The target is a bacterial protein of the nucleotidyltransferase family, or possibly one domain of it. The site is a patch of helices, strands and loops that mixes aromatic and charged side chains, and the binder is a nanobody. All structures and outcomes here are computed, and none was measured in an experiment.

Target sequence: MKTNHIKVKLPKQKIADFCRRHHIRKLAVFGSALREDFRPDSDLDVLVEFEPGRTPGLAFFGMEQELSELLGRKVDLNTPQFLSSYFRDQVLAEAEVQYAEP

Starting nanobody: QVQLVESGGGSVQAGGSLRLSCAASGSVYGEGLDGWYRQAPGKQRELVAAIIGPDSIVYADFVKGRFTISRDNAKNTVYLQMNSLKPEDTAVYYCKALIVERSPRRLAHTYWGQGTQVTVSS

Predicted starting complex, target first:
């Protein structure tokens, strides 16, 4: 597995606190943040995996706004639990993990 | 290259119906999160409805069974059927979709539509 260098610095403690509050066991970045064309004003594509049985409904969309405010840029939040199996493996393979439960 | 285009908005009397459409253009695979949001003047944008997987749909509490979200993959189009409309449903409605582009890298990316106005009068 290749480790990619993300093009943005992220506050690891704040991300960890966010994940613990929302029962997220893994948080990763994908999309343009891993490419050379990432800009300071680019949106951030974020992938989160929830603890078993903790996948939210409507609350998921509130988390997107909360994380955007925490990171100071627009976040487009996604979870593999909402992706079709066709795309899930592709996205998971390219994502760069920023937080994982011990 | 990829665009989401909303249509179907307009003015209607309370109790009426409208059907919003959101069509994706370009060479894409339309899978994943698809949703409708709305924003009334002076208010924050809020979720209306979303398709959150092959067998899962969520609706905001204010919908109360009046709206139905659906998707036609052959047309790359997501719909919002709005029935029993009320004046408080007046807002600009936006679609949002996670789309995988065919080329060159097949990366997933979130797109937003331009918005379509819905006005419900008493």
């Amino acid at each position: 597995m290749k480790t990619n260098h993300i093009k943005v610095k992220l506050p690891k403690q704040k991300i960890a606190d966010f994940c613990r509050r929302h029962h997220i066991r893994k948080l990763a970045v994908f999309g343009s943040a891993l490419r050379e064309d990432f800009r300071p004003d680019s949106d951030l594509d974020v992938l989160v995996e929830f603890e078993p049985g903790r996948t939210p409904g409507l609350a998921f969309f509130g988390m997107e706004q909360e994380l955007s405010e925490l990171l100071g840029r627009k976040v487009d939040l996604n979870t593999p639990q909402f992706l079709s199996s066709y795309f899930r493996d592709q996205v998971l393979a390219e994502a760069e993990v920023q937080y994982a439960e011990p | 290259q990829v665009q989401l285009v909303e249509s179907g908005g307009g003015s209607v009397q309370a109790g009426g119906s409208l059907r919003l459409s959101c069509a994706a253009s370009g060479s894409v695979y339309g899978e994943g999160l698809d949703g409708w949001y709305r924003q009334a003047p002076g208010k924050q944008r809020e979720l209306v409805a979303a398709i959150i997987g092959p067998d899962s749909i969520v609706y905001a509490d204010f919908v109360k069974g009046r709206f139905t979200i659906s998707r036609d993959n052959a047309k790359n189009t997501v719909y919002l059927q709005m029935n029993s409309l009320k004046p408080e449903d007046t807002a600009v409605y936006y679609c949002k979709a996670l789309i995988v582009e065919r080329s060159p890298r097949r990366l997933a990316h979130t797109y937003w539509g331009q918005g379509t106005q819905v006005t419900v009068s008493s």

Numbering runs sequentially along each chain, with no antibody scheme. Every swap is in the nanobody, and the residues it touches are the target's. Each mutant is compared with the template, the best design so far.

Q: How does Leu33Pro/Arg106Lys/Leu107Trp fare? In CDR1, Leu33 rests on the target's Phe61; in CDR3, Arg106 grazes Gln90 and Leu107 lies against Arg35.

A: It ranks worse, and no reliable binding position emerges. Proline restricts the backbone and tryptophan adds bulk, so either could disturb the fit.

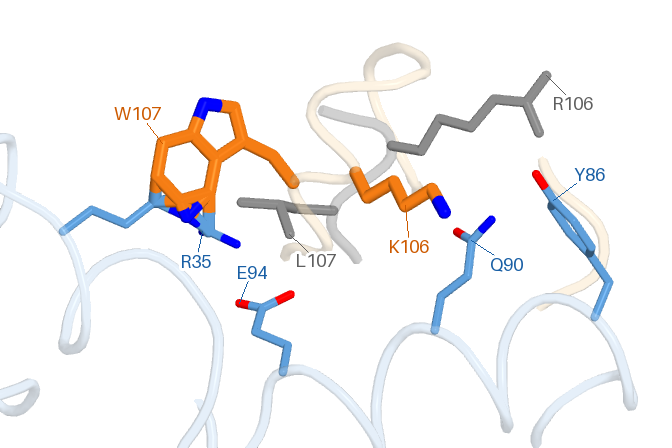
Leu107Trp/Arg106Lys near target Arg35, Gln90 and Glu94, with old side chains gray, new ones orange and target residues blue. Only one of the repeated predictions is pictured each time, with dashes for its possible hydrogen bonds; the text counts only contacts that most of the models share.

Q: What about Gly53Ser/Leu107Ile? Gly53, in CDR2, brushes the target's Phe82, while Leu107 meets Arg35.

A: Predicted binding is weaker. The nanobody's placement is uncertain, so contacts cannot explain why.

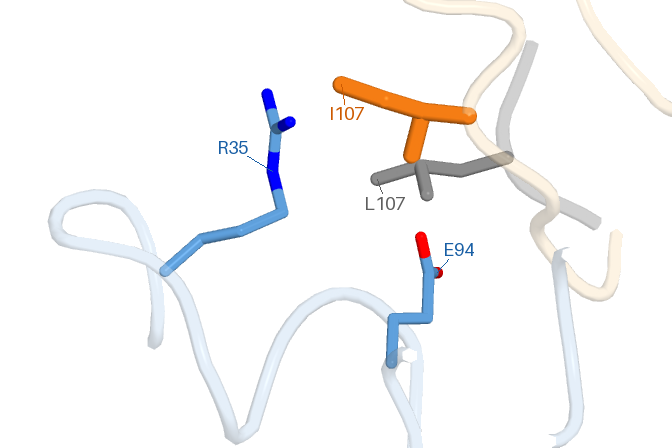
Leu107Ile beside target Arg35 and Glu94.

Q: What does Ile52Tyr/Arg105Glu do? Ile52, in CDR2, touches the target's Phe61 and Phe82; Arg105, in CDR3, has no lasting partner.

A: This mutant ranks worse, again without a dependable pose. Tyrosine may crowd the phenylalanines, though the charge reversal could also matter.

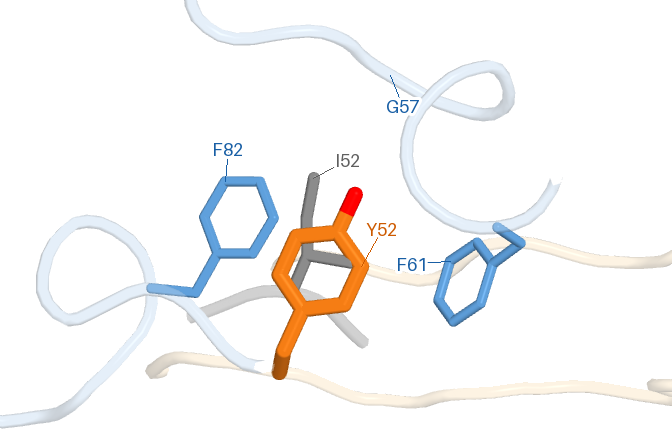
Ile52Tyr beside target Phe61 and Phe82.

Q: How does Ile99Leu/Leu107Met compare? In CDR3, Ile99 makes no regular contact, and Leu107 leans on the target's Arg35.

A: It ranks better and becomes the template. Leu99 skims Phe87, Met107 reaches Leu34 and Glu94, and the backbone of the nanobody's Ala108 hydrogen-bonds to Glu94, although its Tyr29 leaves Phe87. The swaps may together seat CDR3 more favorably.

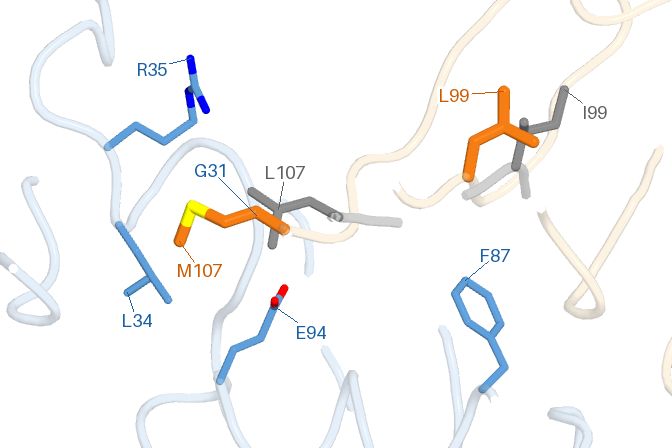
Leu107Met/Ile99Leu with target Leu34, Arg35, Phe87 and Glu94.

Q: What happens with Val100Arg/His109Ser? In CDR3, Val100 sits on the target's Phe87, and His109 lightly touches Ser32 and Asp45.

A: Predicted binding is stronger, and both swaps are kept. Arg100 stays on Phe87, hydrogen-bonds to Gln90 and forms a salt bridge with Glu94, while Ser109 hydrogen-bonds to Asp45. Arginine plausibly suits this spot because its stem can cover a ring while its tip reaches polar partners.

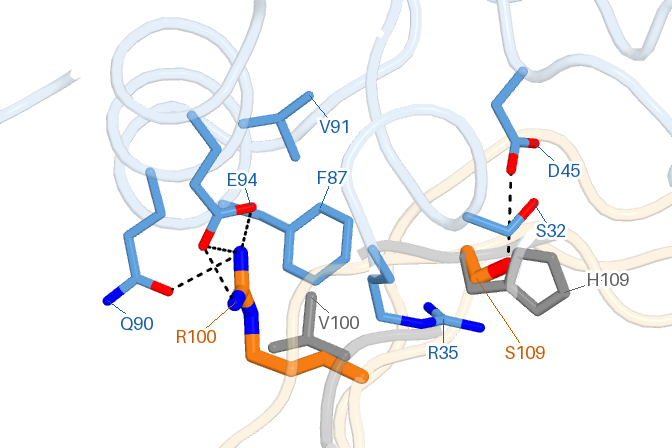
Val100Arg/His109Ser with target Asp45, Phe87, Gln90 and Glu94.

Q: What comes of Glu31Asp/Leu33Gly in CDR1? Glu31 lies against the target's Phe87, and Leu33 against Phe61 and Phe82.

A: The pair ranks far worse. Asp31 forms a salt bridge with Arg88, but Gly33 only grazes Phe82, and the nanobody's Tyr37 loses its hydrogen bond to Glu64. In this setting, the new charge pair apparently cannot repay the losses.

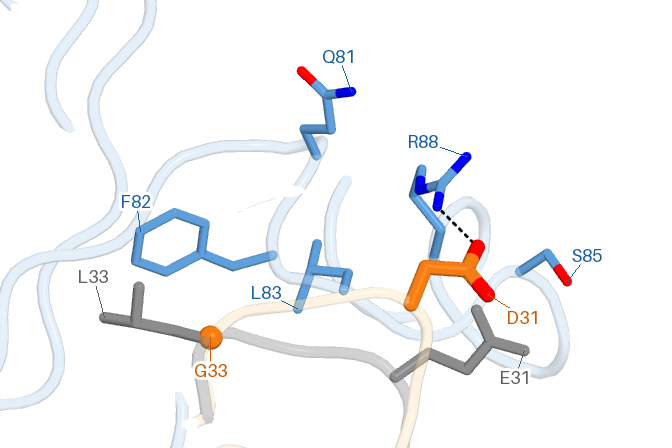
Glu31Asp/Leu33Gly near target Phe82 and Arg88, with the old binder laid onto the new pose.

Q: And Leu99Phe/Arg100Tyr? Leu99 now has no consistent partner, while Arg100 engages the target's Phe87, Gln90 and Glu94.

A: Predicted binding is much weaker. Phe99 just reaches Phe87, and Tyr100 keeps Phe87 and Gln90 but cannot form the salt bridge to Glu94. The missing charge may contribute, along with CDR1 contacts lost at Phe87 and Phe61.

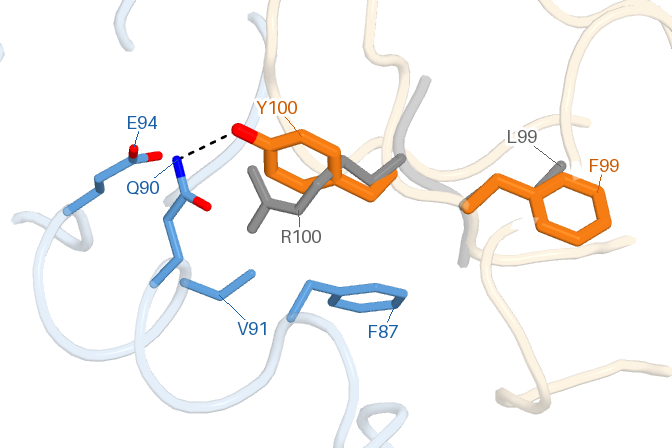
Arg100Tyr/Leu99Phe with target Phe87, Gln90 and Glu94.

Q: Where does Glu31Asp/Leu33Gly/Gly53Gln rank? Glu31 touches the target's Phe87, Leu33 touches Phe61 and Phe82, and Gly53 has no steady contact.

A: It ranks far worse than the template. Asp31 pairs with Arg88 and makes a backbone hydrogen bond with Gln81, while Gly33 and Gln53 only skim Phe82 and Gln81, respectively. The nanobody's Tyr37, Lys96 and Met107 all lose contacts, suggesting an unfavorable shift across the interface.

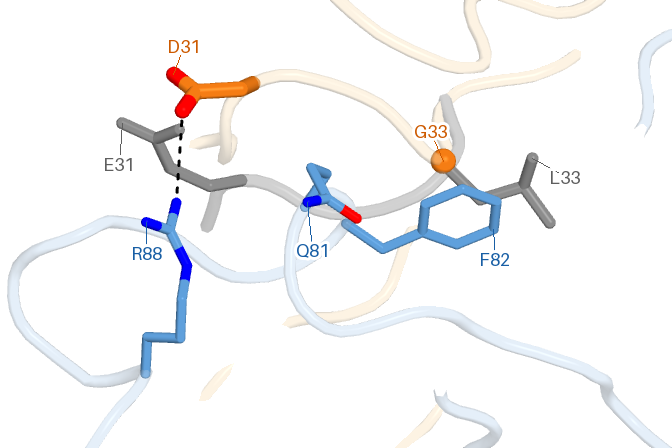
Glu31Asp/Leu33Gly near target Gln81, Phe82 and Arg88, with the old binder laid onto the new pose.

Q: What is the effect of Leu98Phe/Arg105Phe? In CDR3, Leu98 meets the target's Phe30, and Arg105 now hydrogen-bonds to Gln90.

A: The result is much weaker predicted binding. Phe98 spreads across Phe30, Asn78, Leu83 and Val91, but Phe105 finds no partner, and the nanobody's Thr110 loses its backbone bond to Asp45. The ring at 98 may wedge the loop out of place despite touching more.

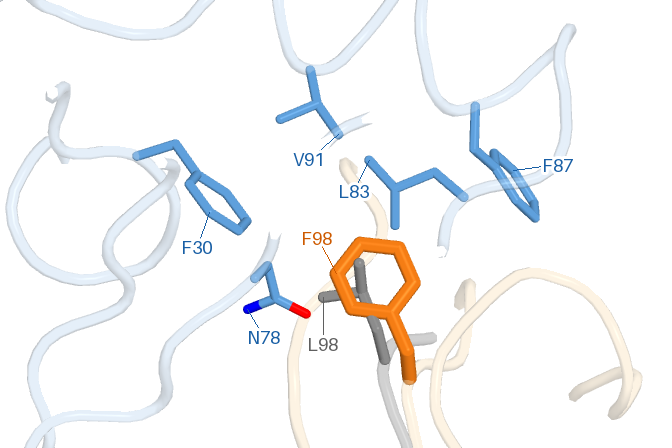
Leu98Phe among target Phe30, Asn78, Leu83 and Val91.

Q: How does Arg100Tyr/Met107Lys do? Arg100 contacts the target's Phe87, Gln90 and Glu94, and Met107 lies along Leu34 and Glu94.

A: It ranks far worse. Tyr100 touches Phe87 and Gln90 without the hydrogen bond or salt bridge, and Lys107 hardly reaches Glu94. Both Tyr100 mutants fall well short, which hints that arginine matters, although neither isolates it.

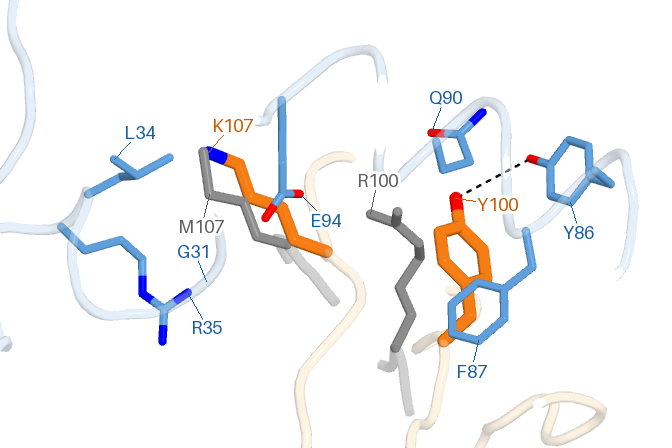
Arg100Tyr/Met107Lys with target Leu34, Phe87, Gln90 and Glu94.

Q: What about Glu31Asp/Asp34Val/Met107Ile? Glu31 rests on the target's Phe87, Asp34 in CDR1 has no regular partner, and Met107 touches Leu34 and Glu94.

A: This mutant ranks better and takes over as template. Asp31 hydrogen-bonds to Ser84 and Ser85, Val34 stays clear of the target, and Ile107 settles against Gly31 and Arg35. The nanobody's Leu33 leaves Phe61 and gains a backbone bond with Phe82. Short aspartate seems to suit the serines, but Asp31 and Ile107 both appeared in losing mutants, so their value probably depends on the accompanying residues.

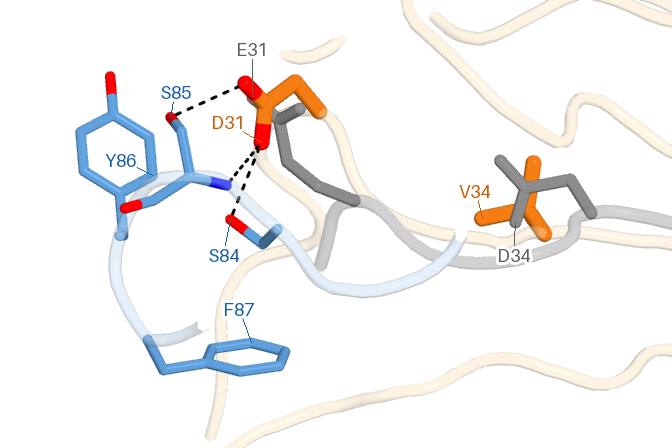
Glu31Asp/Asp34Val near target Ser84, Ser85 and Phe87.

Q: How does Val28Ile/Gly53Gln turn out? Val28, in CDR1, makes no lasting contact, and Gly53 brushes the target's Gln81.

A: Predicted binding is far weaker, with no trustworthy pose. Every mutant replacing Gly53 has lost, so CDR2 may need glycine's flexibility, though other swaps always came along.

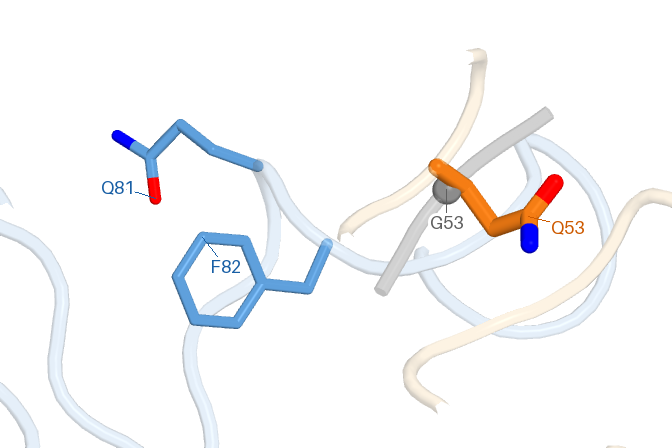
Gly53Gln beside target Gln81 and Phe82.

Q: What does Leu33Gly/Leu98Val bring? Leu33 meets the target's Phe82 through side chain and backbone, and Leu98 now sits among Phe30, Phe82, Leu83 and Phe87.

A: It ranks better, and both swaps carry forward. Gly33 retains the backbone bond, Val98 keeps the same hydrophobic neighbors, and the nanobody's Lys96 gains hydrogen bonds to Asn78 and the Leu77 backbone. Smaller residues may allow a closer approach. Glycine is perhaps tolerable now because Leu33 had already left Phe61.

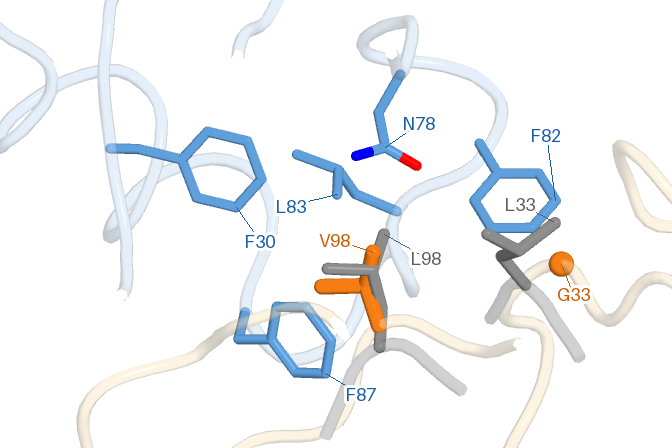
Leu98Val/Leu33Gly with target Phe30, Phe82, Leu83 and Phe87.

Q: What follows from Asp31Gln/Val98Ile? Asp31 bonds to the target's Ser84 and Ser85, and Val98 touches Phe30, Phe82, Leu83 and Phe87.

A: The mutant ranks far worse. Gln31 abandons the serines for Phe87, while Ile98 trades Phe82 and Phe87 for Asn78. The nanobody's Arg100 regains a salt bridge with Glu94 that had lapsed, but its Glu101 loses one with Arg35. The larger side chains probably spoil a close fit.

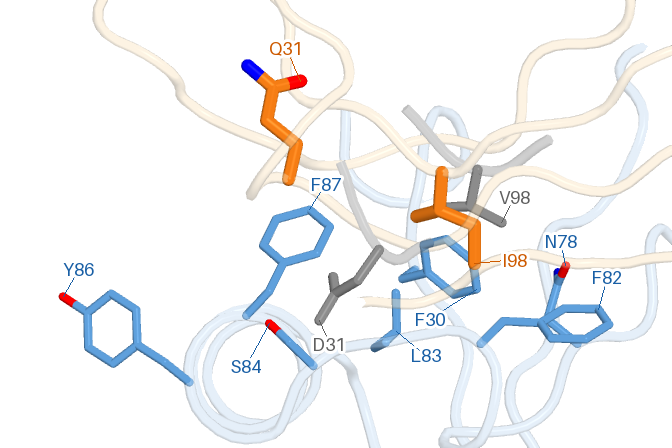
Val98Ile/Asp31Gln with target Phe30, Asn78, Ser84 and Phe87.

Q: How does Glu101Asn/Ser109Ile compare? In CDR3, Glu101 forms a salt bridge with the target's Arg35, and Ser109 touches Gly31 and hydrogen-bonds to Arg35.

A: Predicted binding is weaker. Asn101 has no steady partner, and Ile109 keeps only Gly31. Losing both links to Arg35 is a likely cause.

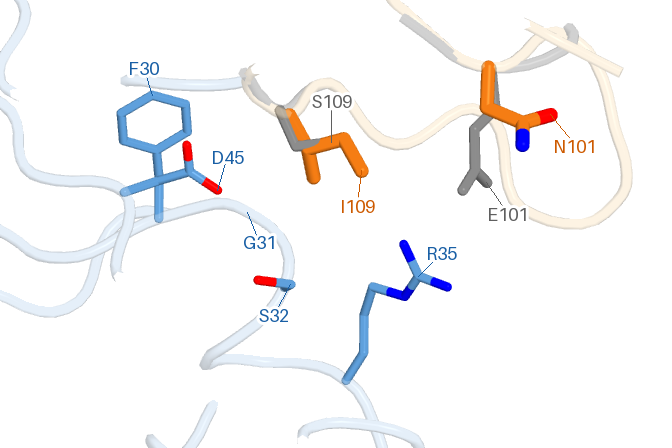
Ser109Ile/Glu101Asn near target Gly31 and Arg35.

Q: And Arg106Gly/Ser109His? The Arg106 backbone hydrogen-bonds to the target's Gln90, and Ser109 contacts Gly31 and Arg35.

A: This pair ranks worse. Gly106 merely grazes Gln90, His109 touches Gly31 without bonding to Arg35, and the nanobody's Lys96 loses its bond to Asn78. Glycine may loosen the loop, and histidine may be too bulky.

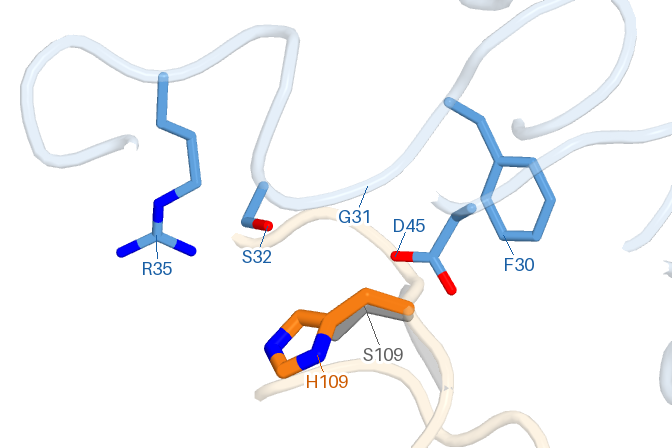
Ser109His near target Gly31, Arg35 and Asp45.

Q: What happens with Val34Ser/Ser109His? Val34 now brushes the target's Phe82, while Ser109 lies by Gly31 and bonds to Arg35.

A: Predicted binding is far weaker. Ser34 still brushes Phe82, His109 again misses Arg35, and the nanobody's Glu101 salt bridge and Lys96 bond to Asn78 disappear. The larger drop hints that Val34 supports the nanobody's own shape, which its contacts cannot confirm.

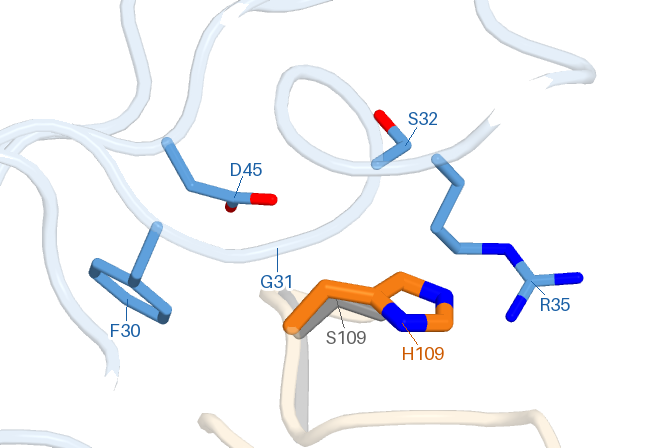
Ser109His with target Gly31, Ser32 and Arg35.

The best design overall carries Glu31Asp/Leu33Gly/Asp34Val/Leu98Val/Ile99Leu/Val100Arg/Leu107Ile/His109Ser. It ranks far better than the start, and its interface is predicted with confidence.

Final nanobody: QVQLVESGGGSVQAGGSLRLSCAASGSVYGDGGVGWYRQAPGKQRELVAAIIGPDSIVYADFVKGRFTISRDNAKNTVYLQMNSLKPEDTAVYYCKAVLRERSPRRIASTYWGQGTQVTVSS

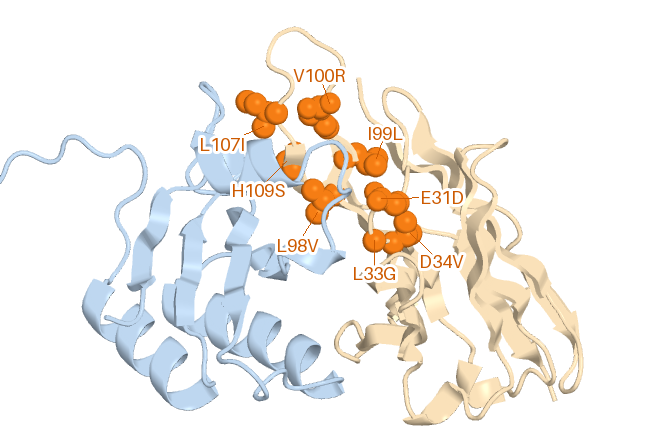
The whole final complex, with the target pale blue, the binder pale orange and side chains that differ from the start as orange spheres.

For this target, the predictions favor a compact hydrophobic center ringed by polar contacts. Nanobody position 98 suits valine, nestled among the target's Phe30, Phe82, Leu83 and Phe87, while framework Tyr37 and Leu47 cover the target's Phe61. In CDR1, the favored combination is a short acid at 31 for the target's Ser84 and Ser85, glycine at 33 bonding to the Phe82 backbone, and valine at 34.

In CDR3, the predictions favor Lys96 for the target's Glu64 and Asn78, and Arg100 for Phe87 and Gln90. The target's Arg35 is best met by an acid at 101, a nonpolar side chain at 107 and a small hydroxyl at 109. The nanobody's Thr110 and Trp112 add hydrogen bonds at the target's Asp45 and Asp76, respectively.

The predictions argue against bulk at 98 or 109, tyrosine at 100 and replacing Gly53. Because the swaps always came in groups, these preferences are safest applied together.